# Substitutions in a minibinder against a DUF1659 protein

A phenylalanine marks this site, projecting from a target strand beside a helix that carries both aspartates and aliphatic side chains. The target is a bacterial DUF1659 domain-containing protein, possibly just one domain of it, and the binder has 87 residues. All structures here are computed, and each verdict on binding is predicted from a modelled interface rather than measured.

Target sequence: MAIVVTVPRDSALQLRLVVGTNPDTGAPIINSKTFNKIKSTAIEQDAYDVATALTGLQKYTVDEVRFGKESVLTE

Starting binder: MSEYEILERKVLRAFRKLRKNPKLIREDDNRIVAEIELDNGETRKLVFIFDIDDEGDIDINDGDIDDEGLKILKRVFEELAKEIKSQ

The predicted pose of the binder on its target:
């Protein structure tokens, strides 16, 4: 029987910005800005607060803020 | 004074309002590293990458950041936003 060990990976904060509109379809054109290498112990509130503060420095509308956490499952 | 130099001075002023005295190091035409000393004596690096285009946006693409670093980043960005909006 293998005992699973969970190894957390660095987290990532992503801002998805609306940078335009596709003139043929009307769909939004999304550009993403990603902060990699955030420590796995970082909490979502602190990451979101940074994203919120960044909106004051960007002219684009924020479509979505994502905070990605990932783990390796191994033995 | 270039837009790059104006932005660099605003970054420095933002840190000073937080009672931080960072060492700013230009590593490239569009990259500034801010080295700040934390209360516990550790040094943290924050890398600012400037998107020097018609819009002059500020971006951060790279870092090795814990919660303390995120809280500092939040405060720096908030101060920078105030200075931009007040003009």
């Amino acid at each position: 029987m293998a005992i699973v060990v969970t190894v957390p990976r660095d987290s990532a904060l992503q801002l998805r910005l609306v940078v335009g509109t596709n003139p043929d379809t009307g769909a939004p054109i999304i550009n993403s800005k990603t902060f990699n290498k955030i420590k796995s112990t970082a909490i979502e509130q602190d990451a979101y607060d940074v994203a919120t503060a960044l909106t004051g420095l960007q002219k684009y509308t924020v479509d979505e803020v994502r905070f990605g956490k990932e783990s390796v499952l191994t033995e | 004074m270039s837009e790059y130099e104006i932005l660099e001075r605003k970054v420095l002023r933002a840190f000073r309002k937080l009672r931080k005295n960072p060492k700013l190091i230009r590593e490239d035409d569009n990259r500034i590293v801010a080295e700040i000393e934390l209360d516990n004596g550790e040094t943290r690096k924050l890398v600012f990458i400037f998107d020097i285009d018609d819009e002059g946006d500020i971006d951060i693409n790279d870092g090795d950041i814990d919660d303390e670093g995120l809280k500092i980043l939040k405060r720096v960005f908030e101060e920078l936003a105030k200075e931009i909006k007040s003009q």

The binder's second helix lays L70, L73 and F77 along a nonpolar stretch formed by target V50, A53, L54 and L57, while binder K74 makes a salt bridge with target D49. In the preceding loop, binder I65 forms backbone hydrogen bonds with target K37 and K39.

Each round modifies the parent, the best design so far. Residues belong to the binder unless marked as the target's.

## Round 1: E3L+I49V+I58V+D66K

This variant scores below the parent. Loop residue D66 rested against target K39, whereas the lysine only grazes target K37. The pose shifts, breaking the hydrogen bonds from I65 to target K37 and from D67 to target I43. Positions 3 and 49 make no steady contact, and position 58 still brushes target L57. Positive charge beside two target lysines is a plausible cause, but it is not tested alone.

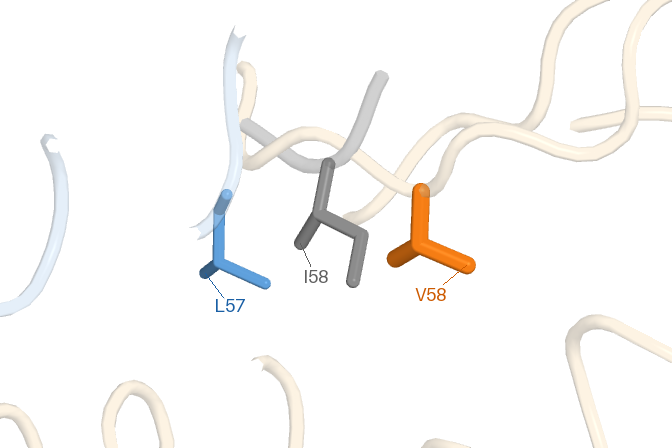
I58V is shown near target L57, with the old side chain gray, the new one orange and the target residue blue. Only one of the repeated predictions is pictured each time, with dashes for its possible hydrogen bonds; the text goes by what most predictions agree on, which may be fewer bonds.

## Round 2: E55M+D64N+D67Y+A81F

Predicted affinity is far lower. In the parent, D67, at the start of the second helix, hydrogen-bonds to the backbone of target I43, and A81 fits against target G56. Aromatic rings may be too bulky at either spot, but the variant has no reliable pose to check this against.

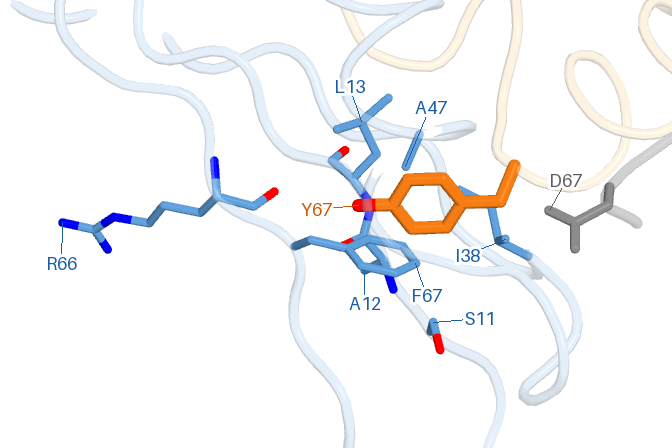
D67Y is laid onto the parent's pose among target residues including L13, I38 and A47.

## Round 3: L70I+K85F

The pair scores far below the parent, and its placement is uncertain. L70 had nestled against target I38, D46 and V50, while K85 had no lasting contact. Isoleucine branches closer to the backbone than leucine and may fit poorly, though K85F could contribute.

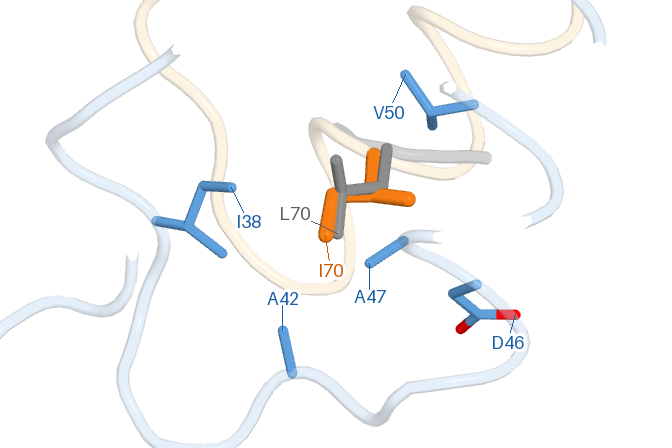
L70I appears with target I38, A42, D46, A47 and V50.

## Round 4: I52P+I60S+D67P+K74R

Predicted affinity is about unchanged, so the parent stays. P67 rests on target T41 and A42 but gives up the hydrogen bond to target I43. R74 preserves the salt bridge to target D49 and also reaches target V50. S60 still meets target F35, and position 52 remains outside the interface. Gains and losses may cancel.

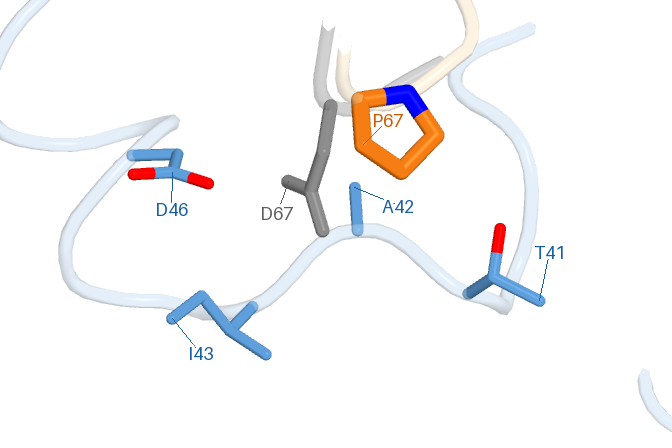
D67P is drawn beside target T41, A42, I43 and D46.

## Round 5: E55D+D59L+L70Q+A81L

These substitutions score far below the parent and yield no dependable pose. L70Q puts a polar amide where leucine met target I38 and V50, a likely cost if it is buried. D59L also removes the charge that paired with target K33, so the blame cannot be assigned.

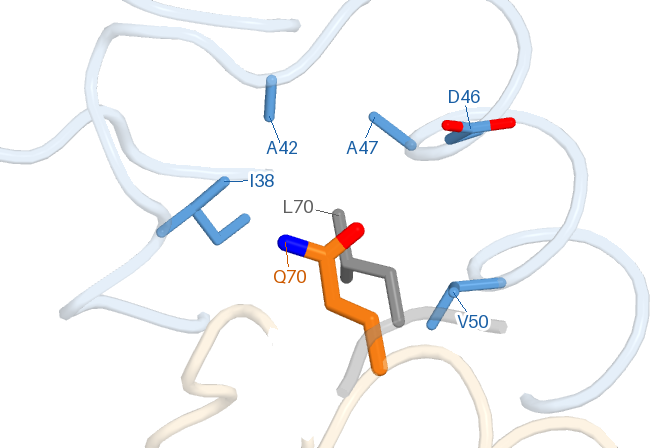
L70Q is shown with target residues including I38, D46 and V50.

## Round 6: D64E+L70V

Here predicted affinity is lower. The longer E64 reaches target K39, which the aspartate only skimmed. V70 keeps contact with target D46 but loses target I38 and V50, and D67 loses its hydrogen bond to target I43. Valine seems too short to fill leucine's place.

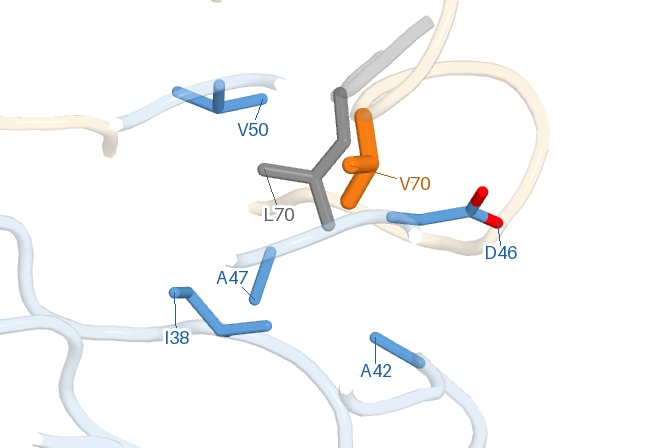
L70V is seen against target I38, A42, D46, A47 and V50.

## Round 7: D62E+I65K+D67L+E78F

The variant scores far below the parent. K65 retains the backbone pairing with target K39 but loses that with target K37, bonding instead to the backbone of target N36. L67 has no side-chain oxygen to accept a hydrogen bond and sits only loosely on the target. Positions 62 and 78 make little contact before or after, which points tentatively to the disturbed loop and helix start.

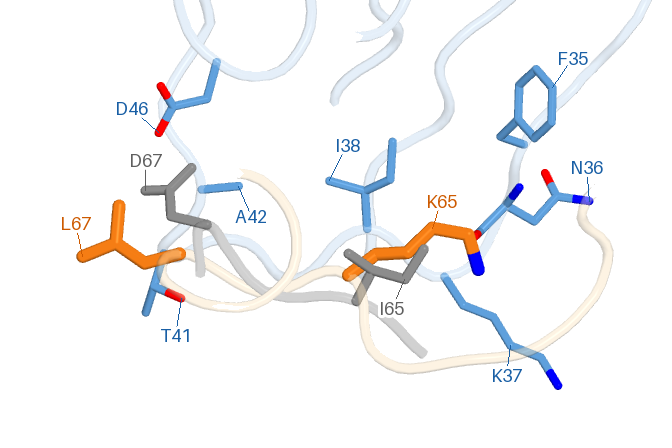
I65K+D67L appears among target residues including N36, K37, I38 and D46.

## Round 8: E55F+D59A

This pair scores level with the parent and is not kept. On the binder's fourth strand, position 55 trades contact with target K59 and a hydrogen bond to target Y60 for packing against target L57. A59 loses the salt bridge to target K33. Those polar contacts appear dispensable, or at least replaceable by nonpolar packing.

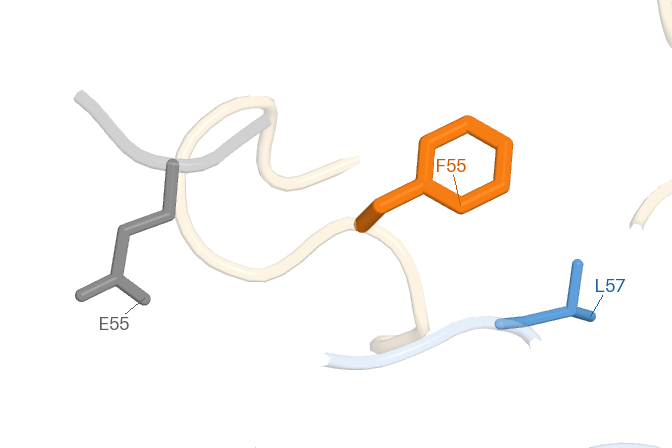
E55F is shown near target L57, with the old binder laid onto the new pose.

## Round 9: E55L+D64E

Predicted affinity hardly moves, and the parent stands. L55 gives up glutamate's contacts and just grazes target L57. E64 forms a salt bridge with target K39 but also approaches target D10, so repulsion may offset attraction. D64E's tolerance here strengthens the case against L70V in round 6.

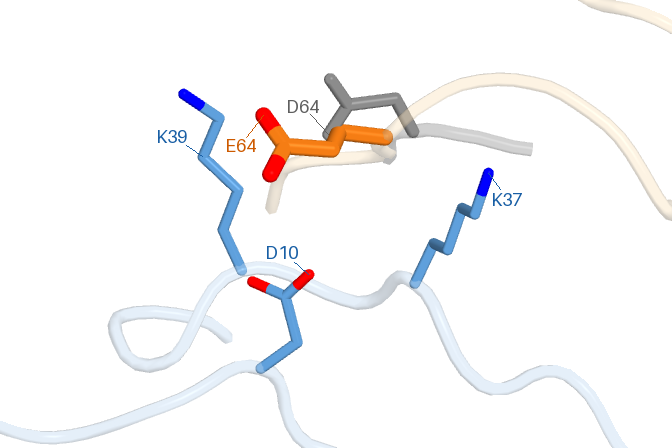
D64E is drawn with target D10, K37 and K39.

## Round 10: D59N+D67A+L70H+L80Y

The combination scores far below the parent and cannot be placed with confidence. Alanine cannot make D67's hydrogen bond, and histidine brings a polar ring to L70's largely nonpolar seat. Either could hurt, as could a tyrosine where L80 brushed target L57.

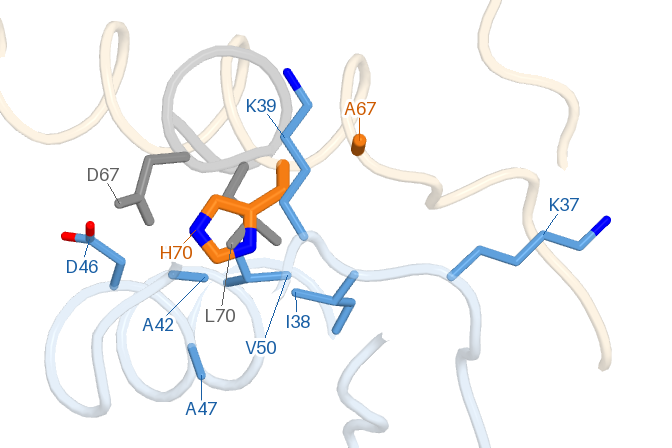
L70H+D67A appears with target residues including I38, A42, D46 and V50.

## Round 11: E55W+D66E+F77H+I84L

Predicted affinity is much lower, and no trustworthy pose emerges. F77 had covered target V50, A53, L54 and L57. Those side chains offer histidine no hydrogen-bond partner, making F77H a reasonable suspect among the four.

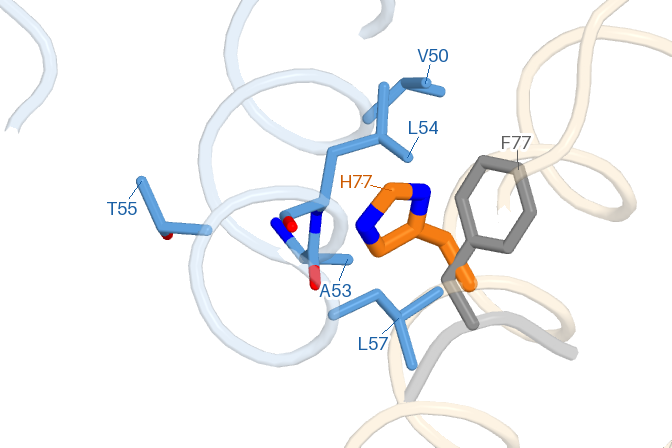
F77H is laid onto the parent's pose near target V50, A53, L54, T55 and L57.

## Round 12: D57Y+I60S

This pair scores above the parent and is carried forward. On the fourth strand, D57 lightly touched target Q58 and Y60, while tyrosine lightly touches target L57. In the loop, serine makes less contact with target F35 than isoleucine did. E55 now packs against target Y60, but these small changes do not clearly explain the gain.

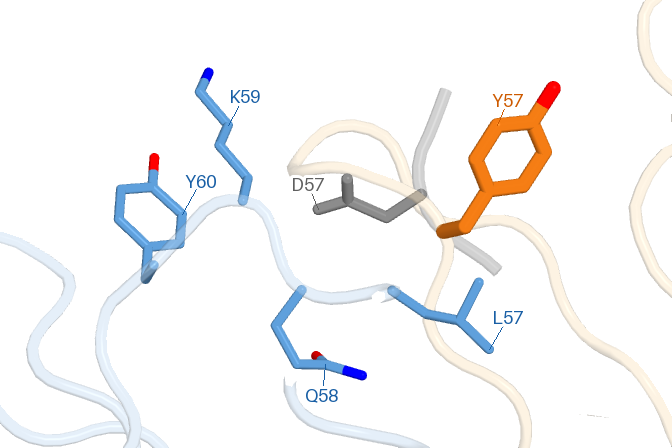
D57Y is shown beside target L57, Q58, K59 and Y60.

## Round 13: E55P+S60E+K71S+E78I

Against the new parent, predicted affinity is about the same, and nothing is kept. P55 leaves target Y60, S71 leaves target D46, and E60 has no steady contact. In return, I78 settles on target A53 and D54 gains a salt bridge with target K33. The edges of the interface seem to tolerate such trades.

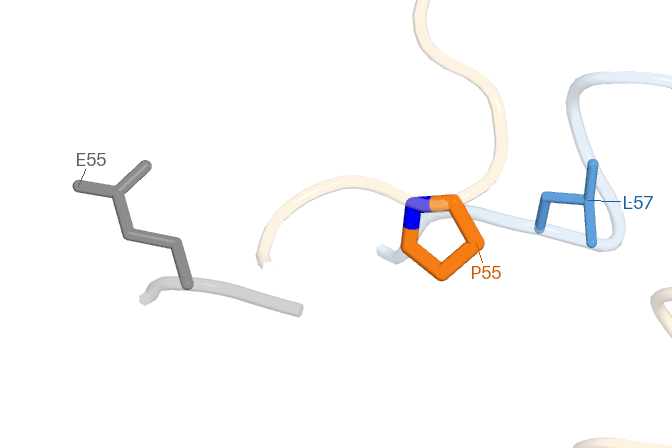
E55P appears near target L57, with the old binder laid onto the new pose.

## Round 14: E3I+G56T+D64R+F77L

Predicted affinity is higher, and this variant becomes the parent. T56 lies against target L57, where glycine had no side chain to offer. R64 forms a salt bridge with target D10, despite the like charge of target K39 nearby. L77 loses target V50 but still covers target A53, L54 and L57, and L73 contacts that valine. Position 3 stays off the interface. The new charge pair and the extra packing may both help, but neither is isolated.

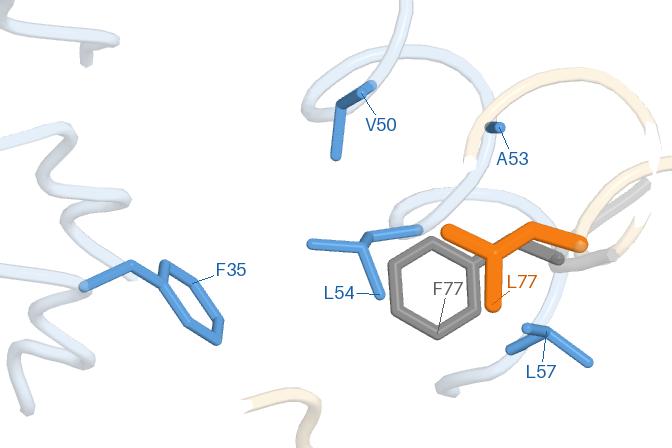
F77L is drawn with target F35, V50, A53, L54 and L57.

## Round 15: E8K+D67P

The pair scores far below the parent. Position 8 has no stable target contact in either form. Proline again rests on target T41 and A42, forfeiting the hydrogen bond to target I43. Yet D67P was tolerated in round 4, so either its cost depends on the surrounding substitutions or E8K acts indirectly.

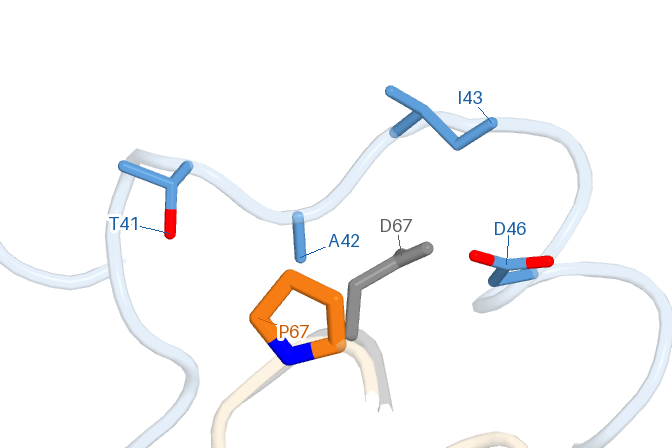
D67P is shown with target T41, A42, I43 and D46.

## Round 16: S60M+I84L

The variant scores roughly even with the parent, which is retained. Methionine reaches target F35 and V50, where serine only skimmed target K37, but R64 loses its packing against target D10. Position 84 still brushes target L57. Added nonpolar contact does not guarantee higher predicted affinity.

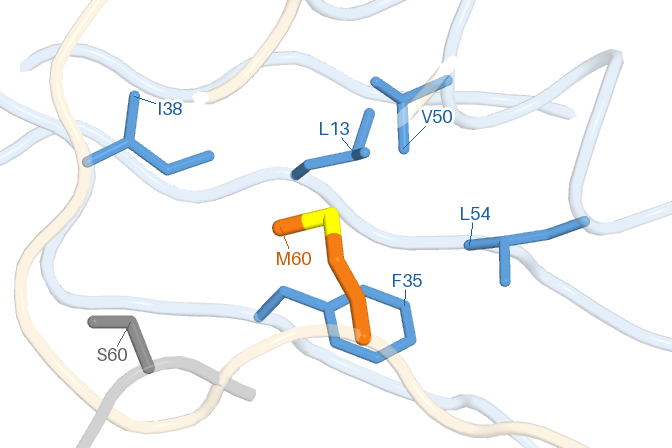
S60M appears with target L13, F35, I38, V50 and L54, the old binder laid onto the new pose.

## The resulting design

The best design comes from round 14 and scores far above the start. It carries D57Y+I60S together with E3I+G56T+D64R+F77L, and its interface is predicted with confidence.

Final binder: MSIYEILERKVLRAFRKLRKNPKLIREDDNRIVAEIELDNGETRKLVFIFDIDDETYIDSNDGRIDDEGLKILKRVLEELAKEIKSQ

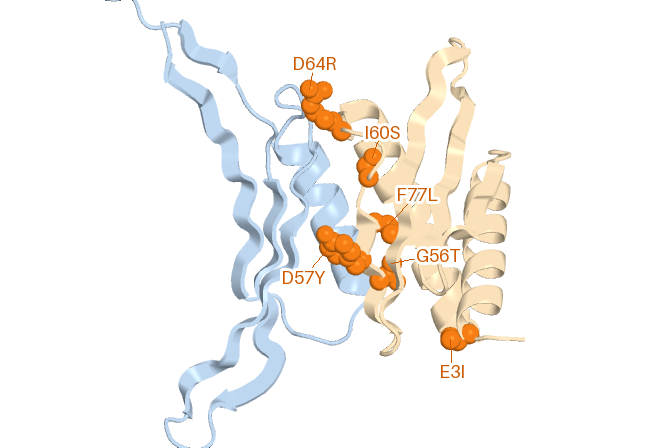
The final complex has the target in pale blue, the binder in pale orange and the side chains that differ from the start as orange spheres.

## What this target wants

The predictions favor a nonpolar helix face along target V50, A53, L54 and L57. Leucine is the safest choice at binder position 70, since every variant replacing it scores lower, although always with other substitutions present. Position 77 accommodates leucine or phenylalanine, while T56, L80 and A81 gather around target L57 and Y57 rests on target F35.

Around this core, the favored design pairs the backbone of I65 with target K37 and K39 and keeps D67's hydrogen bond to target I43. It also sets basic side chains at 64 and 74 opposite target D10 and D49. Binder positions 55 and 60 accept varied chemistry.

With the caution that substitutions come in groups, the predictions argue against polar or beta-branched residues at binder position 70, histidine at 77, lysine at 65 or 66, and bulky side chains at 67 or 81.